Side-chain swaps in a nanobody designed against a CENP-V/GFA domain protein

The target was a CENP-V/GFA domain-containing protein from Pseudomonadota, or possibly one domain of it. The site combined a methionine-rich patch of strands with loops bearing hydrophobic and acidic residues.

Target sequence: MSRSGGCLCGKVRYEAKADPMMTGVCHCKNCQKQAGSAFSTLAAFQKADLSFSGEMSLYEDSDTDTGNTVKRFFCGTCGSPLYSQVPAQPDMAYLKTGTLDDTEGFVAMFHCWSSTKQDWVELNPDVPAFEQNPPG

Starting nanobody: QLQLVESGGGLVQPGGSLRLSCEASGFTSKYDAFYWYRQAPGKQRELVAFITNEGWITYADSVKGRFTISRDNAKNTVYLQMNSLRPEDTAIYYCAKWEGDRYLFKLYWGKGTPVTVSS

This is the structural model for those sequences.
């Protein structure tokens, strides 16, 4: 995987100065809708390790079942989702790995929200899967 | 060749402690996480904890607050400190680690180290 990427139209770019802390797949319904896909692939970074250029739009996704609001940043011109942020972890950014310049070598270290995974999607049985968010 | 060598298992009384170790050799992948799994007789293998090289840690609910995972990157070694052990923690404990590229994403397993919690 590269350390750089951006949106489809090129107006938003980013670079990371460190490797991601974690790479994973989320199967929750909000991630499916935001990604327009069966799931979202993500890499967790310290926000201090990311630099962005270009203006992003923000959607505040208020999921009342958990009491959390997820901040979902995307390109307002082309719609590409770029990263999300959870208020309980203000120093973390969850980058959408589909926006990387080179996505070769992505590895799912775990799956979350497997309780809402689309039935046709098959998971590697050796990779841990959590029914909801991972504990901790 | 890739190797994972677990050690530190044994027989312990309920409420006791054990520290497991797993030393990895031959791994070259950039995506570097150690996993601890366990398998009790007649049960499916289950995740206990994992830790990434950047310090991301996750525990199974059943061990949270009792077990602590840590790693020593210089020794390429992962540890599992198991405190307040219960009979239900009896299992073979396996270390696992990723190795591969875009064609060979595979989780490699150690041979396991048995842990028995019994009076």
């Amino acid at each position: 995987m590269s350390r750089s990427g951006g949106c489809l139209c090129g107006k938003v770019r980013y670079e990371a100065k460190a490797d991601p802390m974690m790479t994973g797949v989320c199967h929750c319904k909000n991630c499916q809708k935001q990604a327009g896909s069966a799931f979202s692939t993500l890499a967790a970074f310290q926000k201090a390790d990311l630099s962005f250029s270009g203006e992003m739009s923000l959607y505040e996704d208020s999921d009342t079942d958990t009491g959390n609001t997820v901040k979902r940043f995307f390109c307002g011109t082309c719609g590409s989702p770029l990263y999300s942020q959870v208020p309980a972890q203000p120093d973390m950014a969850y980058l959408k790995t589909g926006t990387l310049d080179d996505t070769e070598g992505f590895v799912a270290m775990f799956h979350c929200w497997s309780s809402t995974k689309q039935d046709w999607v098959e998971l590697n049985p050796d990779v841990p899967a959590f029914e909801q968010n991972p504990p901790g | 060749q890739l190797q994972l060598v677990e050690s530190g298992g044994g027989l312990v009384q309920p409420g006791g402690s054990l520290r497991l170790s797993c030393e990895a050799s031959g791994f070259t992948s950039k995506y570097d996480a150690f996993y601890w799994y366990r398998q009790a007789p007649g049960k499916q293998r289950e995740l206990v904890a994992f830790i990434t090289n950047e310090g991301w840690i996750t525990y199974a609910d059943s061990v949270k607050g009792r077990f602590t995972i840590s790693r020593d990157n210089a020794k390429n070694t992962v540890y599992l400190q198991m405190n307040s052990l219960r009979p239900e923690d009896t299992a073979i404990y396996y270390c696992a680690k990723w190795e591969g590229d875009r064609y060979l994403f595979k989780l490699y397993w150690g041979k396991g180290t048995p842990v028995t919690v019994s009076s």

Residues were numbered sequentially along each chain, not by an antibody scheme. All structures and binding effects described here were predicted, and none was measured. Each step was made from the best design so far and compared with it.

In step 1, when Y31N, Y35L and E54Y were applied together, predicted binding weakened. In the starting binder, Y31 of CDR1 had rested against target M1, Y35 had met target P128 and hydrogen-bonded to the M109 backbone, and E54 of CDR2 had lain against target M21. The variant could not be placed reliably, so the loss could not be traced to any one contact. The starting design was kept.

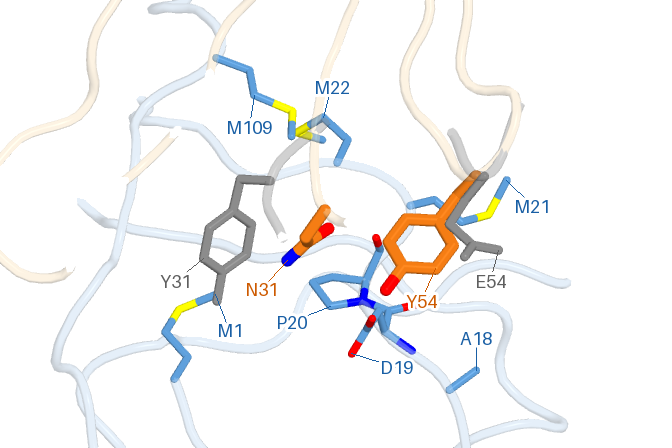
Y31N and E54Y are overlaid on the earlier pose near target M1, D19 and M21, with old side chains in gray, new ones in orange and target residues in blue. In every panel, a dashed line is a polar contact in that particular model; some don't hold up in repeat predictions, and the text doesn't count them.

According to the model, E54G in step 2 likely enhanced binding greatly. The glutamate had pressed against target M21, whereas glycine only grazed it, so added contact did not explain the gain. Glycine may have relieved crowding, spared a charge from burial or allowed CDR2 a more comfortable turn. The swap was carried forward.

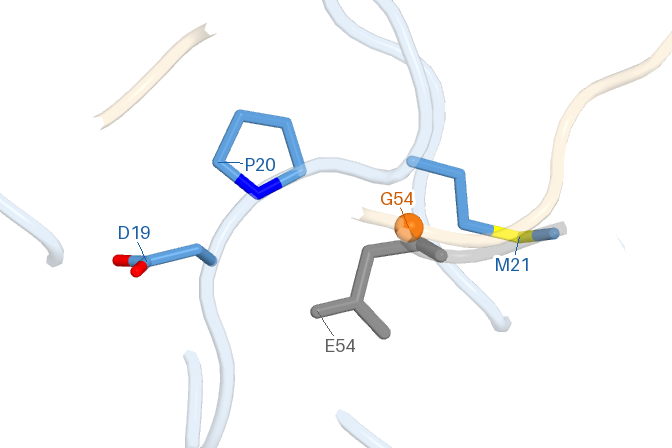
E54G is shown beside target D19, P20 and M21.

In step 3, the L107K variant's predicted affinity fell sharply. This CDR3 leucine had leaned on target D126. Lysine kept that contact and added a hydrogen bond to the D126 backbone, while binder W56 lost touch with target M92. These modest changes hardly accounted for so large a fall, but they showed that an extra hydrogen bond need not improve a design. Leucine stayed.

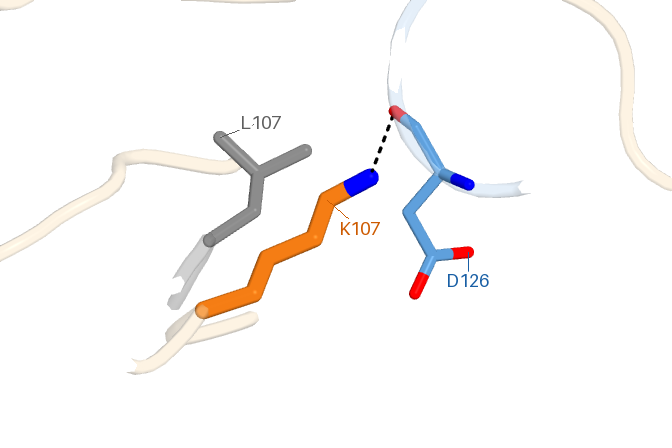
L107K is shown with target D126.

In step 4, Y35W greatly lowered modelled binding and was dropped. Tyrosine had combined a hydrogen bond to the target's M109 backbone with contact against P128, whereas the tryptophan variant had no dependable placement. The larger ring, which lacks a hydroxyl, probably could not reproduce that fit.

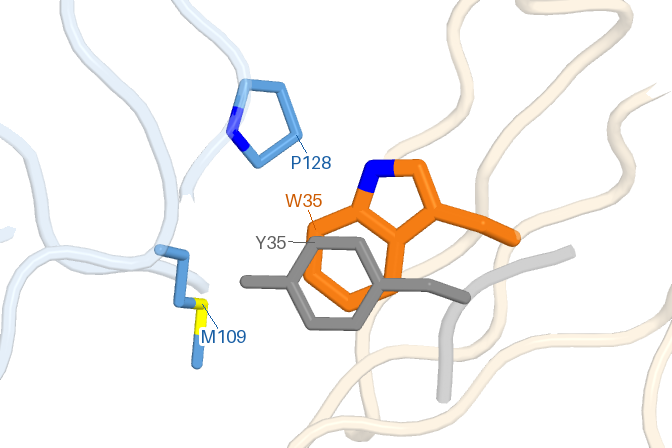
Y35W is shown near target M109 and P128.

When T52Y was applied in step 5, the hold on the target was predicted to weaken severely. The small CDR2 threonine had hydrogen-bonded to the backbone of target M21 and nestled against target M109. No trustworthy arrangement emerged with tyrosine, whose hydroxyl sits much farther from the main chain and whose ring may have been too bulky. Threonine was retained.

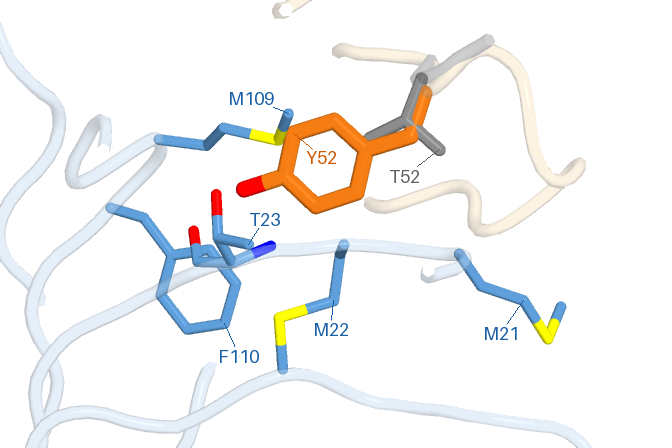
T52Y is overlaid on the earlier pose among target M21, M22, T23, M109 and F110.

The model indicated that D32S, W98F and L104T, combined in step 6, likely diminished binding. In CDR1, serine gave up the aspartate's faint contact with target M109. In CDR3, phenylalanine kept the tryptophan's contact with target V107 and also reached V127, while neither residue at 104 engaged the target consistently. Binder W56 lost contact with target A44. The swaps' effects could not be separated, and none was kept.

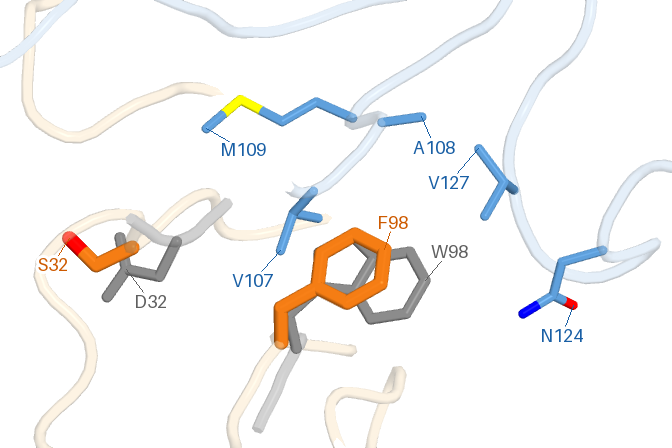
W98F and D32S are shown with target V107, M109 and V127.

The G54F variant's computed affinity decreased in step 7. Where glycine had only brushed target M21, phenylalanine lay against both M21 and D19. Its neighbours changed too: binder T52 lost target M109, and binder Y31 exchanged target P20 for V107. As with glutamate, a sizeable side chain here seemed to cost more than its contacts returned, and glycine remained.

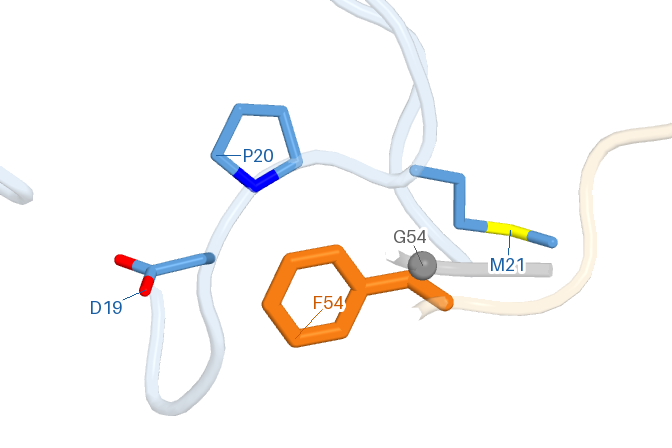
G54F is shown beside target D19, P20 and M21.

In step 8, Y31L, A33V and F105H together raised predicted binding. Binder Y31 had by then been touching target D19 and P20, with a hydrogen bond to D19, and leucine met target V107 instead. Valine at CDR1 position 33 reached target M109, where alanine had made no lasting contact, and histidine in CDR3 preserved the phenylalanine's contact with target V107. Added hydrophobic contact with the methionine was a plausible benefit, although no swap was isolated. The variant became the best design so far.

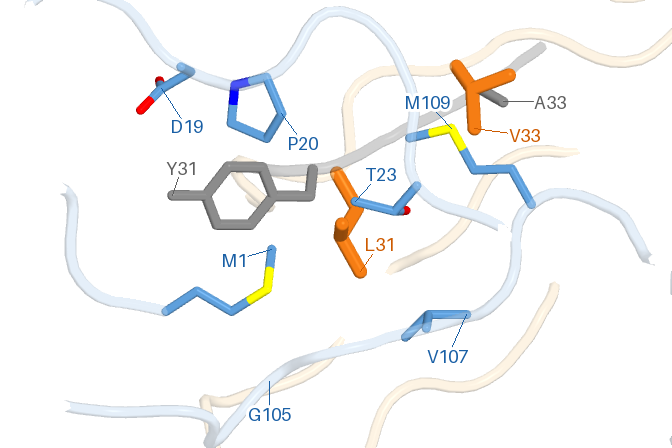
Y31L and A33V are shown with target D19, P20, V107 and M109.

When H105Q was applied in step 9, binding was expected to persist about unchanged. Glutamine lay against target V107 as histidine had, suggesting that this contact did not require a ring. Elsewhere, binder W56 traded target M92 for M21. Histidine was kept.

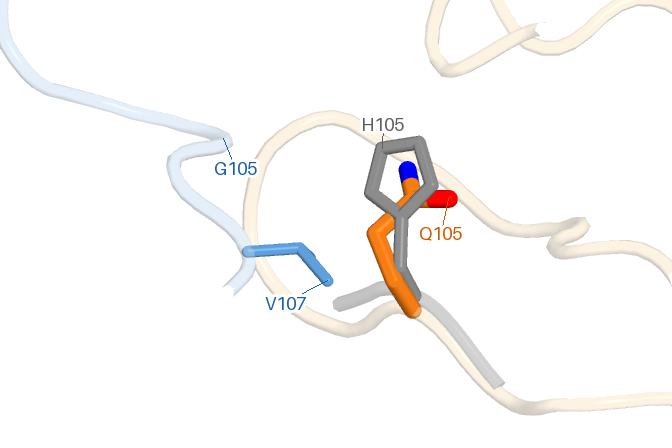
H105Q is shown beside target G105 and V107.

By the model's account, Y35W, T52V and R102H in step 10 likely reduced binding greatly. Binder Y35 and T52 had hydrogen-bonded to the target backbone at M109 and M21, respectively. R102 in CDR3 had formed salt bridges with target D102 and E104 and a main-chain hydrogen bond with target G105. The variant's position was too uncertain to assign new contacts. Since Y35W had been very damaging alone, the result said little about the other swaps, and all were discarded.

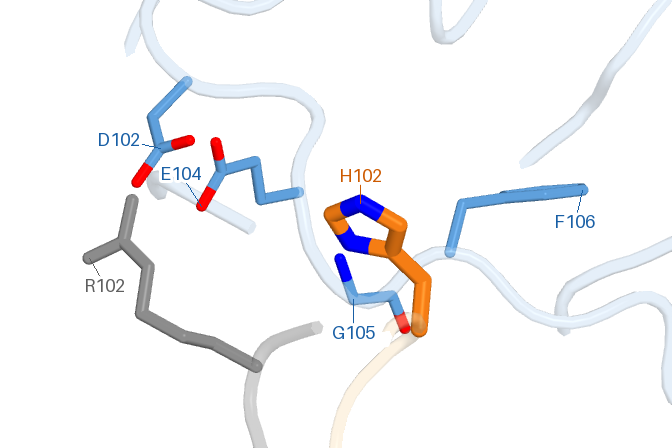
R102H is overlaid on the earlier pose near target D102, E104, G105 and F106.

In step 11, the W56M variant's predicted affinity declined. The CDR2 tryptophan had spread across target M22, A44, M92, Y94 and F110, of which methionine retained only M22. A slender, flexible chain apparently could not cover this hydrophobic patch as the broad ring had, even though binder F50 gained contact with target F130. Tryptophan stayed.

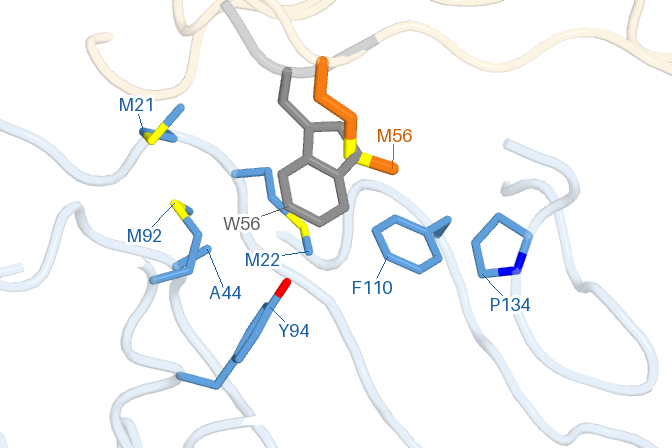
W56M is shown among target M22, A44, M92, Y94 and F110.

In step 12, Y59E kept modelled binding roughly steady. Both side chains at this CDR2 position only skimmed target P135, which probably explained why so different a residue was tolerated. The swap was not carried forward.

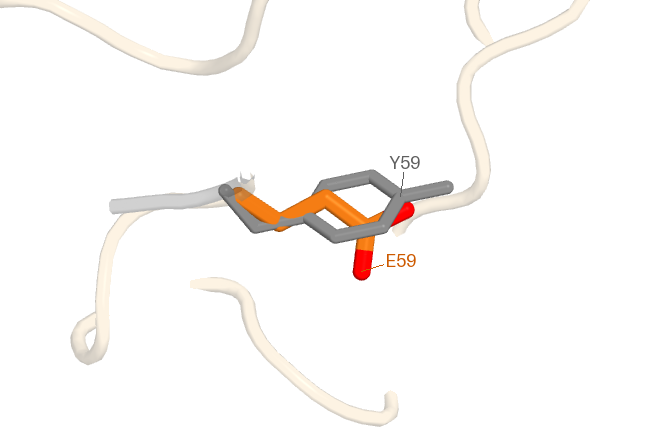
Y59E is shown with no target residue close enough to be drawn.

When Y35M was applied in step 13, computed binding weakened markedly. Methionine still met target P128 but lost both the contact with target M109 and the hydrogen bond to its backbone. Binder Y37 also lost its bond to the target's D126 backbone, and binder W56 left target A44 and M92. New contacts from binder F50, T52 and W56 did not compensate. The tyrosine, which seemed to help seat the wider interface, was retained.

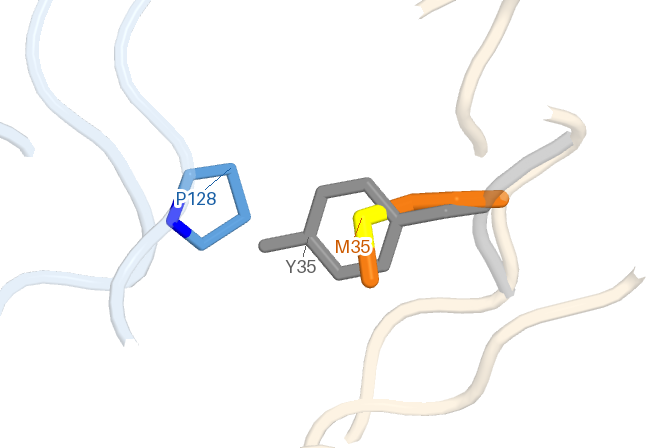
Y35M is shown near target P128, with the old binder overlaid on the new pose.

The model suggested that V33G, Y35F and R102S in step 14 likely diminished binding by a wide margin. Glycine scarcely reached target M109, phenylalanine kept target P128 but lost M109 and the hydrogen bond, and serine made none of the arginine's interactions with the acidic loop. The binder shifted, forming hydrogen bonds from W56 to target Y94 and from T58 to the target's P135 backbone, while its Y37 lost the bond to target D126. Any of the swaps could have contributed, and none was adopted.

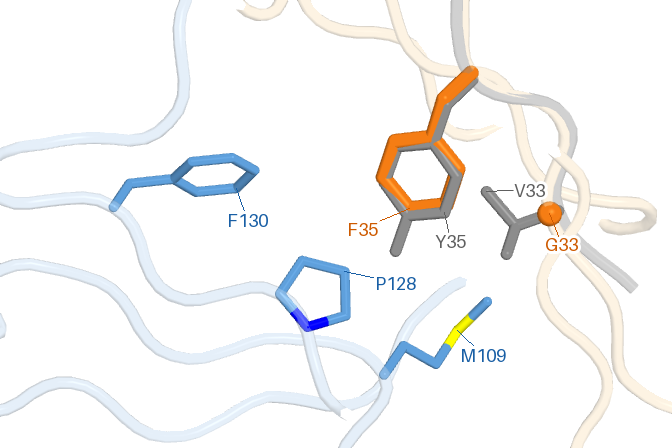
Y35F and V33G are shown near target M109, P128 and F130, with the old binder overlaid on the new pose.

In step 15, the L31Y variant's predicted affinity increased, and the swap was kept. Leucine had touched only target V107. The restored tyrosine also reached target M1, T23, F106 and M109 and hydrogen-bonded to the G105 backbone, a different setting from its earlier one beside D19. Its ring and hydroxyl appeared well suited to this mix of nonpolar side chains and exposed backbone. The gain in step 8 therefore probably came from A33V, F105H or both.

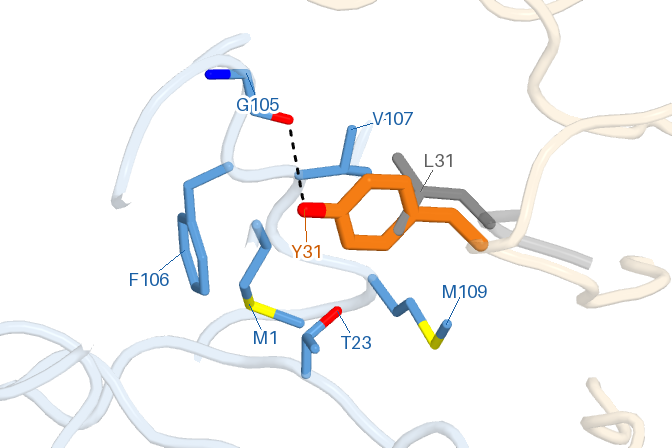
L31Y is shown among target M1, T23, G105, F106, V107 and M109.

This variant was the best overall. It differed from the start by A33V, E54G and F105H, ranked far above it, and had a confidently predicted interface.

Final nanobody: QLQLVESGGGLVQPGGSLRLSCEASGFTSKYDVFYWYRQAPGKQRELVAFITNGGWITYADSVKGRFTISRDNAKNTVYLQMNSLRPEDTAIYYCAKWEGDRYLHKLYWGKGTPVTVSS

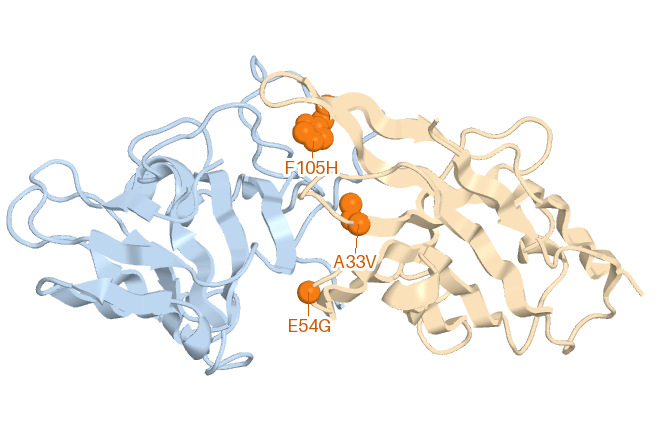
The whole final complex is shown with the target in pale blue, the binder in pale orange and the side chains that differ from the start as orange spheres.

The predictions favored a binder that covered the target's hydrophobic residues while hydrogen-bonding to its backbone. In CDR1, this meant tyrosine at 31 and especially at 35, with valine at 33 against target M109. In CDR2, it meant a compact threonine at 52, glycine at 54 and a broad tryptophan at 56 over target M22, M92, Y94 and F110. The best design also set a positive R102 against the acidic loop, W98 against target V107 and V127, and framework Y37 against the target's D126 backbone, although none of these was varied alone. Binder positions 59 and 105 tolerated the polar replacements tried. The changes to avoid were replacing Y35, adding bulk at 52 or 54, shrinking W56 and placing lysine at 107.